# A helical minibinder against an FMN reductase-like protein from Synergistes jonesii

A single phenylalanine is the only aromatic residue in this target site, set in a short greasy stretch with arginines close by. The target is the NADPH-dependent FMN reductase-like domain-containing protein from Synergistes jonesii, and the binder is a 70-residue minibinder whose two helices make nearly all the contacts. The structures here are computed, and so are the outcomes: each effect is a score that a structure prediction model gave the interface, and no experiment has confirmed any of them.

Target sequence: MYFINGSPRTNGNTAVLLDKAMEGAKAAGVETERIDLYKLDYKGCASCFACKLKGGGSKGRCVQKDGLSPLLEALRDAGAVVIGSPVYFFNITGATQSFLERFFYPYGLYTEETTCFPRRIPSAFIYTMNMKEDAAHEAGVIANLRPGQIFAARLLGEESEALFSFDTKQFDDYGRYEASKFSEKEKIERLRLQFPLDCRAAFEMGKRIAERSGVK

Starting binder sequence: GLTLEQVREYIEAHEEYLEQLQGKLAEAEAEPDSPGTEEDIAWLRQEIRMAKENLAILYAERARQEAAAQ

This is the structural model for those sequences.
């Protein structure tokens, strides 16, 4: 299984959740590898359409050669893929978006068969953001992210899962305010408590995706 | 407020998270010459400190609610 880190950070919320999902997949007996996209030198789709040429095209391979090319080839043999990204400007990182262009577009067909991906594999997305859940829904961020699961399911042949990690604190900097008047209940409500539960959810998702893959 | 069940769930999850962070910190400190390692260690130390502070508050709240239930 491949775990795609779309964060510029090798540690941080996205990387921690991906590593937990990897632990879950390992617990199901599946080999795992994390790929840090920001360590690769590549660009997004160049709009060359070579992958769409009739009668001799790349047949689901992007012809652009760069630091992403080995990963794209390896993903043809993957049993499952998990993609994690922080959400910037109400969407995934530019590195993640460019990766999805290079990975997904070549497999898409404009025929009654919708994909030429060689197998049916499960997938999942992990999204991290500094927004409260209600704010993310109201700003349309969740709706903006939904096409990722839809296209992954269409192209990879199985339903795609999503895990959202939100900011649950009401205030970001309680240490700057006088706290002597706060009750114990109010102190607890100001803590960032949710993220360790998101880690448990990521572990269970990684295990579930690995079990659905059927790979040993 | 949190229920006692929720407090216990948060405690368990934070203990697991703390163990993971401590393992990552040990790995990062064993290979100090990698690019970005200083920032990673700083972030890990900050997260460990926050997890420990959260646990201290959660342990006190568990004790308070358990005493109230007797």
């Amino acid at each position: 299984m491949y775990f795609i880190n779309g964060s510029p950070r090798t540690n941080g919320n996205t990387a921690v959740l991906l590593d937990k999902a990897m632990e879950g997949a390992k617990a199901a007996g599946v080999e795992t590898e994390r790929i840090d996209l920001y360590k690769l030198d590549y660009k997004g789709c160049a709009s060359c359409f070579a992958c769409k040429l009739k009668g001799g095209g790349s047949k689901g391979r992007c012809v652009q050669k760069d630091g992403l090319s080995p990963l794209l080839e390896a993903l043809r043999d993957a049993g499952a893929v998990v993609i994690g990204s922080p959400v910037y400007f109400f969407n995934i990182t530019g590195a993640t978006q460019s990766f999805l262009e290079r990975f997904f577009y070549p497999y898409g067909l404009y025929t009654e068969e919708t994909t030429c991906f060689p197998r049916r594999i499960p997938s999942a997305f992990i999204y991290t953001m500094n927004m409260k859940e209600d704010a993310a829904h109201e700003a349309g961020v969740i709706a903006n992210l939904r096409p990722g699961q839809i296209f992954a399911a269409r192209l990879l042949g199985e339903e795609s899962e999503a895990l959202f990690s939100f900011d649950t604190k009401q205030f970001d900097d309680y240490g700057r305010y006088e706290a002597s008047k706060f009750s114990e209940k109010e102190k607890i409500e100001r803590l960032r408590l949710q993220f360790p539960l998101d880690c448990r959810a990521a572990f269970e998702m990684g295990k579930r995706i690995a079990e659905r893959s059927g790979v040993k | 407020g949190l229920t006692l069940e929720q407090v216990r769930e948060y405690i368990e999850a934070h203990e697991e998270y703390l163990e993971q962070l401590q393992g990552k910190l040990a790995e990062a400190e064993a290979e100090p010459d990698s690019p970005g390692t200083e920032e990673d260690i700083a972030w890990l130390r900050q997260e460990i400190r926050m997890a420990k502070e959260n646990l201290a508050i959660l342990y006190a709240e568990r004790a308070r609610q358990e005493a109230a239930a007797q």

That phenylalanine is target F195. Around it lie target L193, P196, L197 and C199, with R192 and R200 at the edges. Binder helix 1 runs over this patch and reaches target V16, D19 and K20. Binder helix 2 covers the polar loop at target T10, N11 and G12, and also meets R192. In each trial, swaps were made on the baseline, meaning the best design so far.

## Trial 1: M50E + N54D

Looking at M50E + N54D, the predicted binding verdict was unfavorable, and the baseline stayed as it was. Both residues sit on binder helix 2, near target R192. M50 had only grazed R192, while the N54 side chain hydrogen-bonded to the backbone of R192 and rested against target L191 and L193. E50 paired with target K169 but lay near the like-charged D173. D54 formed a salt bridge with target R176 and kept L191, but lost L193 and the backbone hydrogen bond. The new charge pairs probably did not repay those losses, though the trial cannot say which swap cost more.

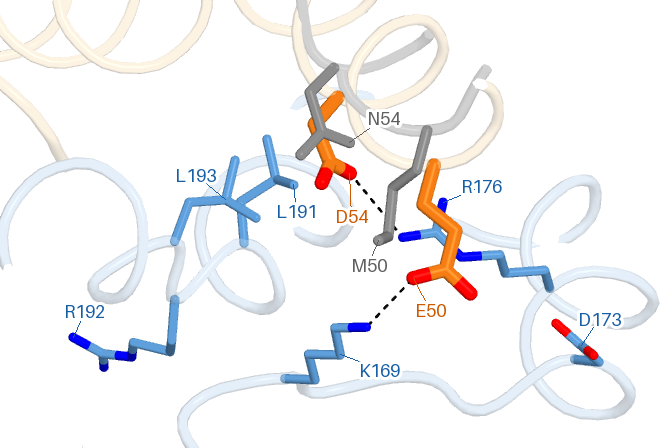
Close-up of N54D and M50E, with target K169, D173, R176, L191, R192 and L193. Only one of the repeated predictions is pictured each time, with dashes for its possible hydrogen bonds; the discussion ignores those that don't recur across predictions.

## Trial 2: E47M + E61F

After E47M + E61F, the binder was predicted to show parity in affinity with the baseline, which was kept. E47, on binder helix 2, had held a salt bridge with target R192; M47, with no charge, made no lasting contact. Further along the helix, E61 had leaned on target I188, and F61 covered both I188 and E184. N54 also lost its hydrogen bond to the R192 backbone. The larger aromatic surface of F61 may have offset the lost polar contacts, but the two swaps were not tested apart.

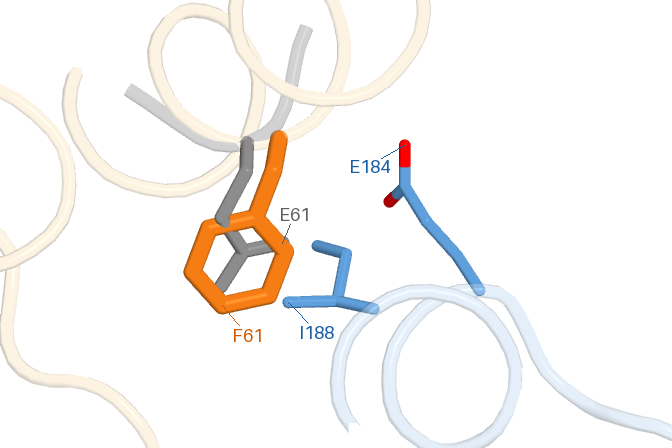
Close-up of E61F, with target E184 and I188.

## Trial 3: E9F

E9F was modelled as coming out far behind the baseline, which did not change. E9 sits early on binder helix 1, where it lay against target L197. With F9, the model no longer settled on a reliable placement of the binder, so there are no new contacts to compare. A greasy ring beside a leucine looks reasonable on paper, and the contacts do not explain why it did so badly here.

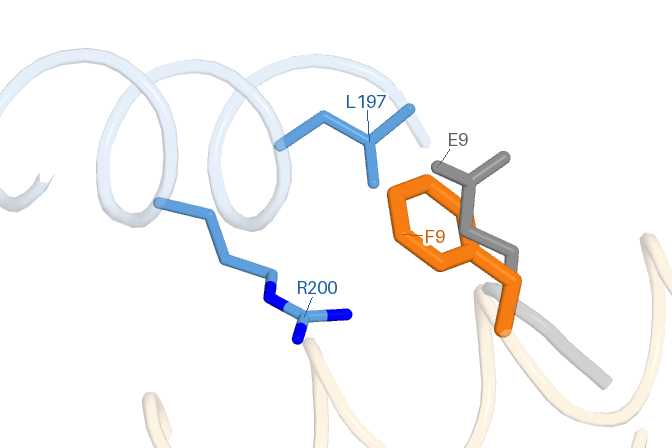
Close-up of E9F, with target L197 and R200.

## Trial 4: G1D + H14W

Variant G1D + H14W had a predicted target affinity similar to the baseline's, and neither swap was carried forward. G1, at the binder's loose start, had only brushed target K185 and E189; D1 paired with K185 but sat near the like-charged E189. H14, on helix 1, lay against target L193 and P196. W14 kept both and added a backbone hydrogen bond to L193. Meanwhile, neighboring A13 lost P196 and R200, and Y17 lost C199. The bulk of tryptophan may have gained contact at its own position at its neighbors' expense.

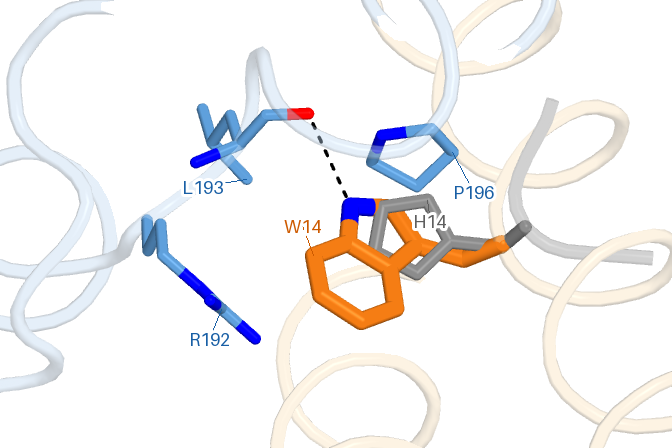
Close-up of H14W, with target R192, L193 and P196.

## Trial 5: E16Q + Y17F

In the E16Q + Y17F variant, recognition of the target was predicted to be poorer than in the baseline, which stayed in place. Both residues are on binder helix 1. E16 had formed a salt bridge with target R200; Q16, being neutral, could not, and made only slight contact. Y17 had rested on target V16, F195, P196 and C199, and F17 kept all but V16. The lost charge pair is a likely part of the cost, but the effect of Y17F was not isolated.

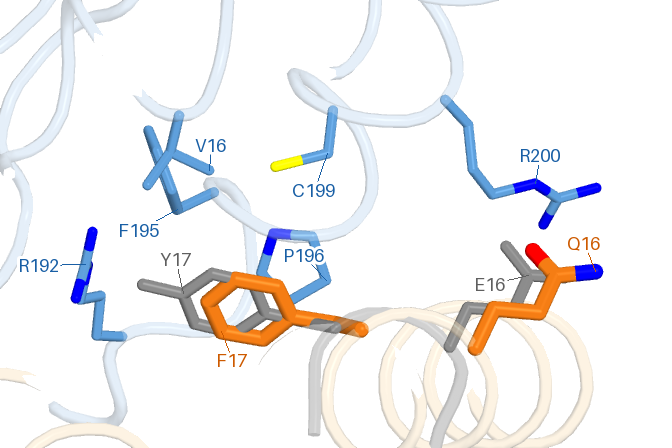
Close-up of Y17F and E16Q, with target V16, R192, F195, P196, C199 and R200.

## Trial 6: H14Y + W43Y

In silico, the affinity of the H14Y + W43Y variant declined sharply relative to the baseline, which was retained. H14 sits over target L193 and P196. W43, on binder helix 2, covered target N11, G12 and V16. With both replaced by tyrosine, the model found no dependable arrangement of the two chains. Tyrosine is aromatic like tryptophan but smaller and more polar, and nothing in the contacts shows which position caused the collapse.

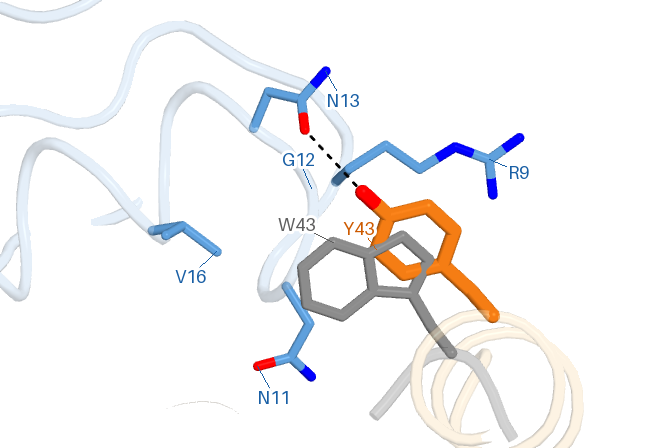
Close-up of W43Y, with target R9, N11, G12, N13 and V16.

## Trial 7: E12D + L44Q

Looking at E12D + L44Q, the predicted binding verdict was neutral, and the baseline was unchanged. E12, on binder helix 1, was paired with target R200. D12 carries the same charge on a shorter side chain; it kept the salt bridge, and its backbone also hydrogen-bonded to R200. L44, on helix 2, had scarcely met target N11, and Q44 made no lasting contact. Elsewhere, K24 lost its salt bridge with target D19. Keeping the negative charge opposite R200 probably helped the variant hold level.

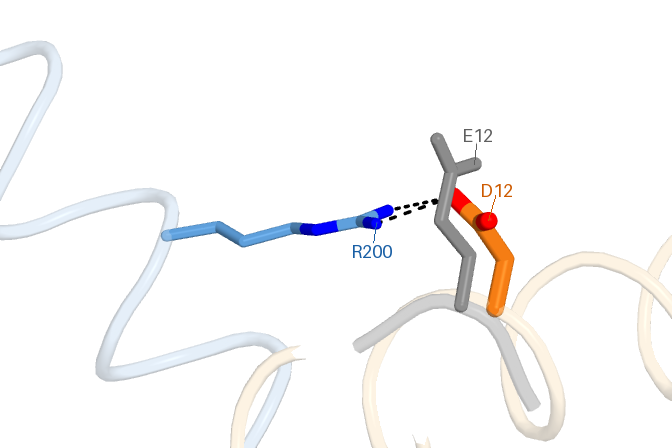
Close-up of E12D, with target R200.

## Trial 8: L2Y + A13R

After L2Y + A13R, the binder was predicted to show a large loss in affinity relative to the baseline, which was kept. L2, in the loop before helix 1, touched target I188. A13, on helix 1, fitted against target P196, L197 and R200. The variant gave no trustworthy pose. A13R placed a long, positively charged side chain where a small one had sat beside target R200, so crowding and charge repulsion are plausible causes, but L2Y was changed at the same time.

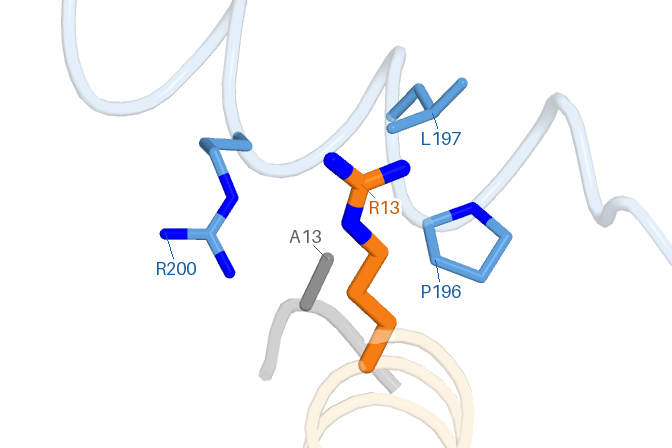
Close-up of A13R, with target P196, L197 and R200.

## Trial 9: Q20F

Q20F was predicted to come out ahead of the baseline, and it became the new one. Q20 sits midway along binder helix 1, where it had touched only target K20. F20 reached V16, D19, K20 and E23 on the target. The gain probably came from the larger nonpolar surface, which could cover V16 and the carbon chains of the charged residues around it.

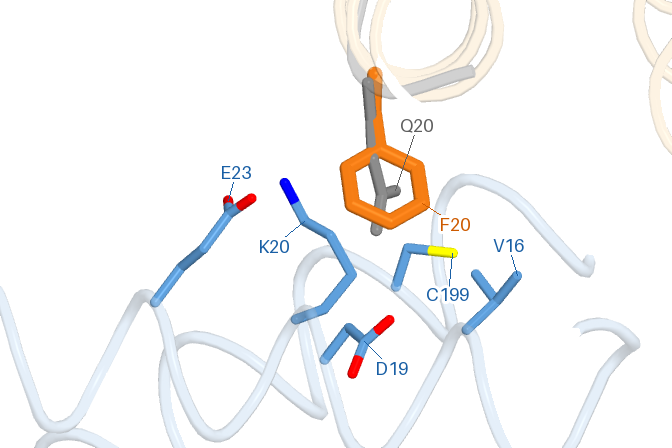
Close-up of Q20F, with target V16, D19, K20, E23 and C199.

## Trial 10: W43F

Variant W43F had a predicted target affinity similar to that of the baseline, which still carried W43. On binder helix 2, W43 covered target N11, G12 and V16, and F43 covered the same three. A smaller aromatic ring seems to have been enough at this spot.

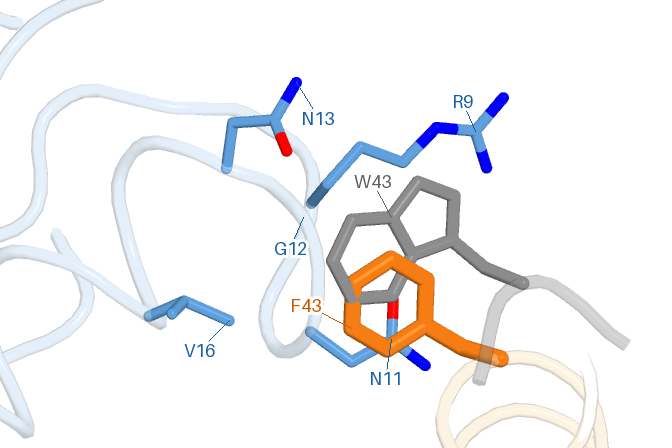
Close-up of W43F, with target R9, N11, G12, N13 and V16.

## Trial 11: G36E + W43F

In the G36E + W43F variant, recognition of the target was predicted to be improved over the baseline, and both swaps were carried forward. G36, at the start of binder helix 2, had made no lasting contact. E36 formed a salt bridge with target K39 and both touched and hydrogen-bonded to T10. F43 kept N11, G12 and V16. Since W43F alone had come out level on this same baseline, the gain most likely traces to G36E, whose negative charge suits K39. It came despite a few lost contacts, including the one between F20 and V16.

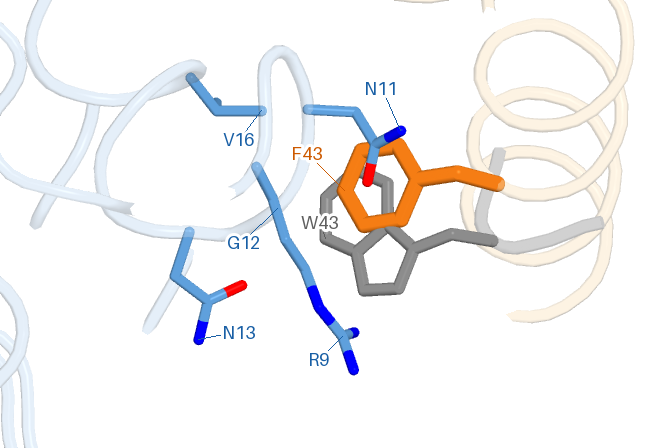
Close-up of W43F as it appeared alongside G36E, with target R9, N11, G12, N13 and V16.

## Trial 12: Y10I + D40Y

In silico, the affinity of the Y10I + D40Y variant declined relative to the baseline, which was kept. Y10, on binder helix 1, spanned target L193 and L197; the smaller I10 held only L193. D40, on helix 2, hydrogen-bonded to target T10 and N11, whereas Y40 merely lay against N11. Both positions lost contacts, so the blame cannot be divided.

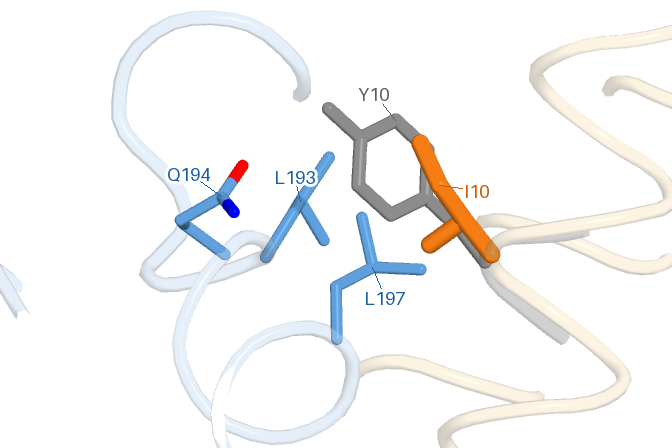
Close-up of Y10I, with target L193, Q194 and L197.

## Trial 13: E12W + Y17V

Looking at E12W + Y17V, the predicted binding verdict was strongly unfavorable, and the baseline stood. On binder helix 1, W12 has no charge, so the salt bridge with target R200 gave way to a faint touch. V17 kept target P196 and C199 but lost F195, which the larger Y17 had covered. Losing a charge pair and an aromatic surface together plausibly explains the drop, though not how much each contributed.

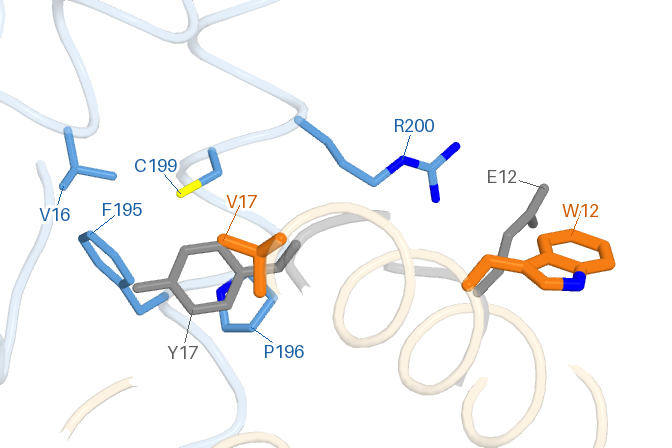
Close-up of Y17V and E12W, with target V16, F195, P196, C199 and R200.

## Trial 14: E39D + L44Y

After E39D + L44Y, the binder was predicted to show a gain in affinity over the baseline, and both swaps were carried forward. E39, on binder helix 2, had scarcely met target N11. D39 formed a salt bridge with target R9 and a hydrogen bond to N11. L44 had made no lasting contact, and Y44 only skimmed N11 and D19. F20 also regained V16. The new contacts favor E39D as the main source, but no variant tested it alone.

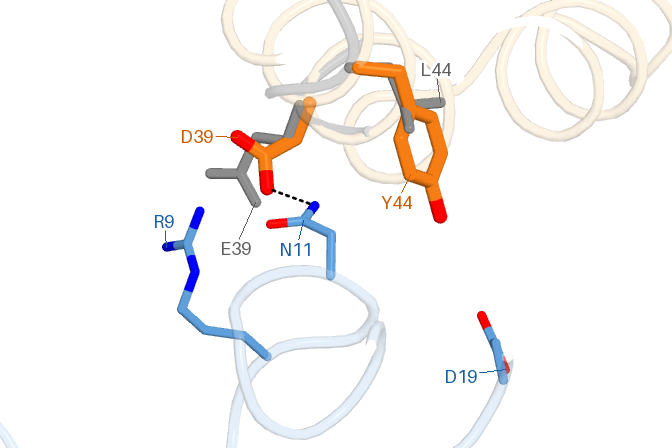
Close-up of E39D and L44Y, with target R9, N11 and D19.

## Trial 15: H14V + Y17W

H14V + Y17W was modelled as coming out far behind the baseline, which kept H14 and Y17. On binder helix 1, V14 still touched target P196 but lost L193, in keeping with its smaller size. W17 held F195, P196 and C199 and added V16. On contacts alone, so large a drop is not well explained.

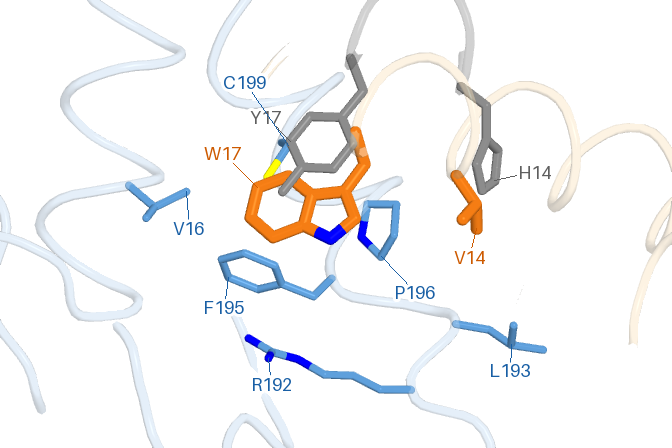
Close-up of Y17W and H14V, with target V16, R192, L193, F195, P196 and C199.

## The final design

The best design overall was the variant from trial 14, which carries Q20F, G36E, E39D, W43F and L44Y. Its affinity was predicted to be far better than that of the starting binder, with a confidently modelled interface.

Final binder sequence: GLTLEQVREYIEAHEEYLEFLQGKLAEAEAEPDSPETEDDIAFYRQEIRMAKENLAILYAERARQEAAAQ

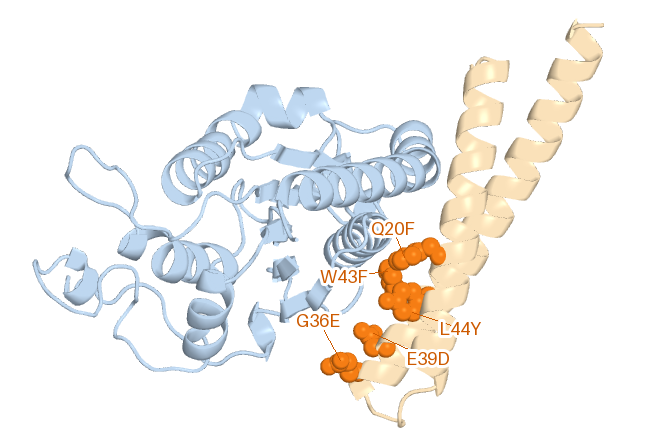
The whole final complex, with the target in pale blue, the binder in pale orange, and the side chains that differ from the start as orange spheres.

## What this target wants from a binder

The predictions favor a binder whose first helix covers the greasy patch around target F195 and whose second helix brings negative charge to the loop at R9 to G12.

On helix 1, position 20 gave the clearest lesson: a phenylalanine over target V16, D19, K20 and E23 was favored over glutamine. Positions 12 and 16 are best kept acidic to face target R200. Aspartate held level at 12, while both variants that lost a charge there fared worse, each with a second swap in play. Tyrosine remains the safest choice at 17, since phenylalanine, valine and tryptophan all appeared in losing pairs. Position 10 also seems to suit tyrosine, and position 13 a small residue, though each rests on one paired trial. Position 14 tolerated tryptophan in one pair, while tyrosine and valine appeared in pairs that did far worse.

On helix 2, glutamate at 36 was favored opposite target K39 and T10, and aspartate at 39 probably helps through R9 and N11. Aspartate at 40 looks worth keeping for its hydrogen bonds to T10 and N11. Position 43 accepts either tryptophan or phenylalanine, with tyrosine in doubt. Asparagine at 54 seems better left alone.

The main things to avoid are removing the negative charges that face target R200, and assuming that more bulk or more contacts must help: E9F and the pair containing Y17W were both predicted to be far worse.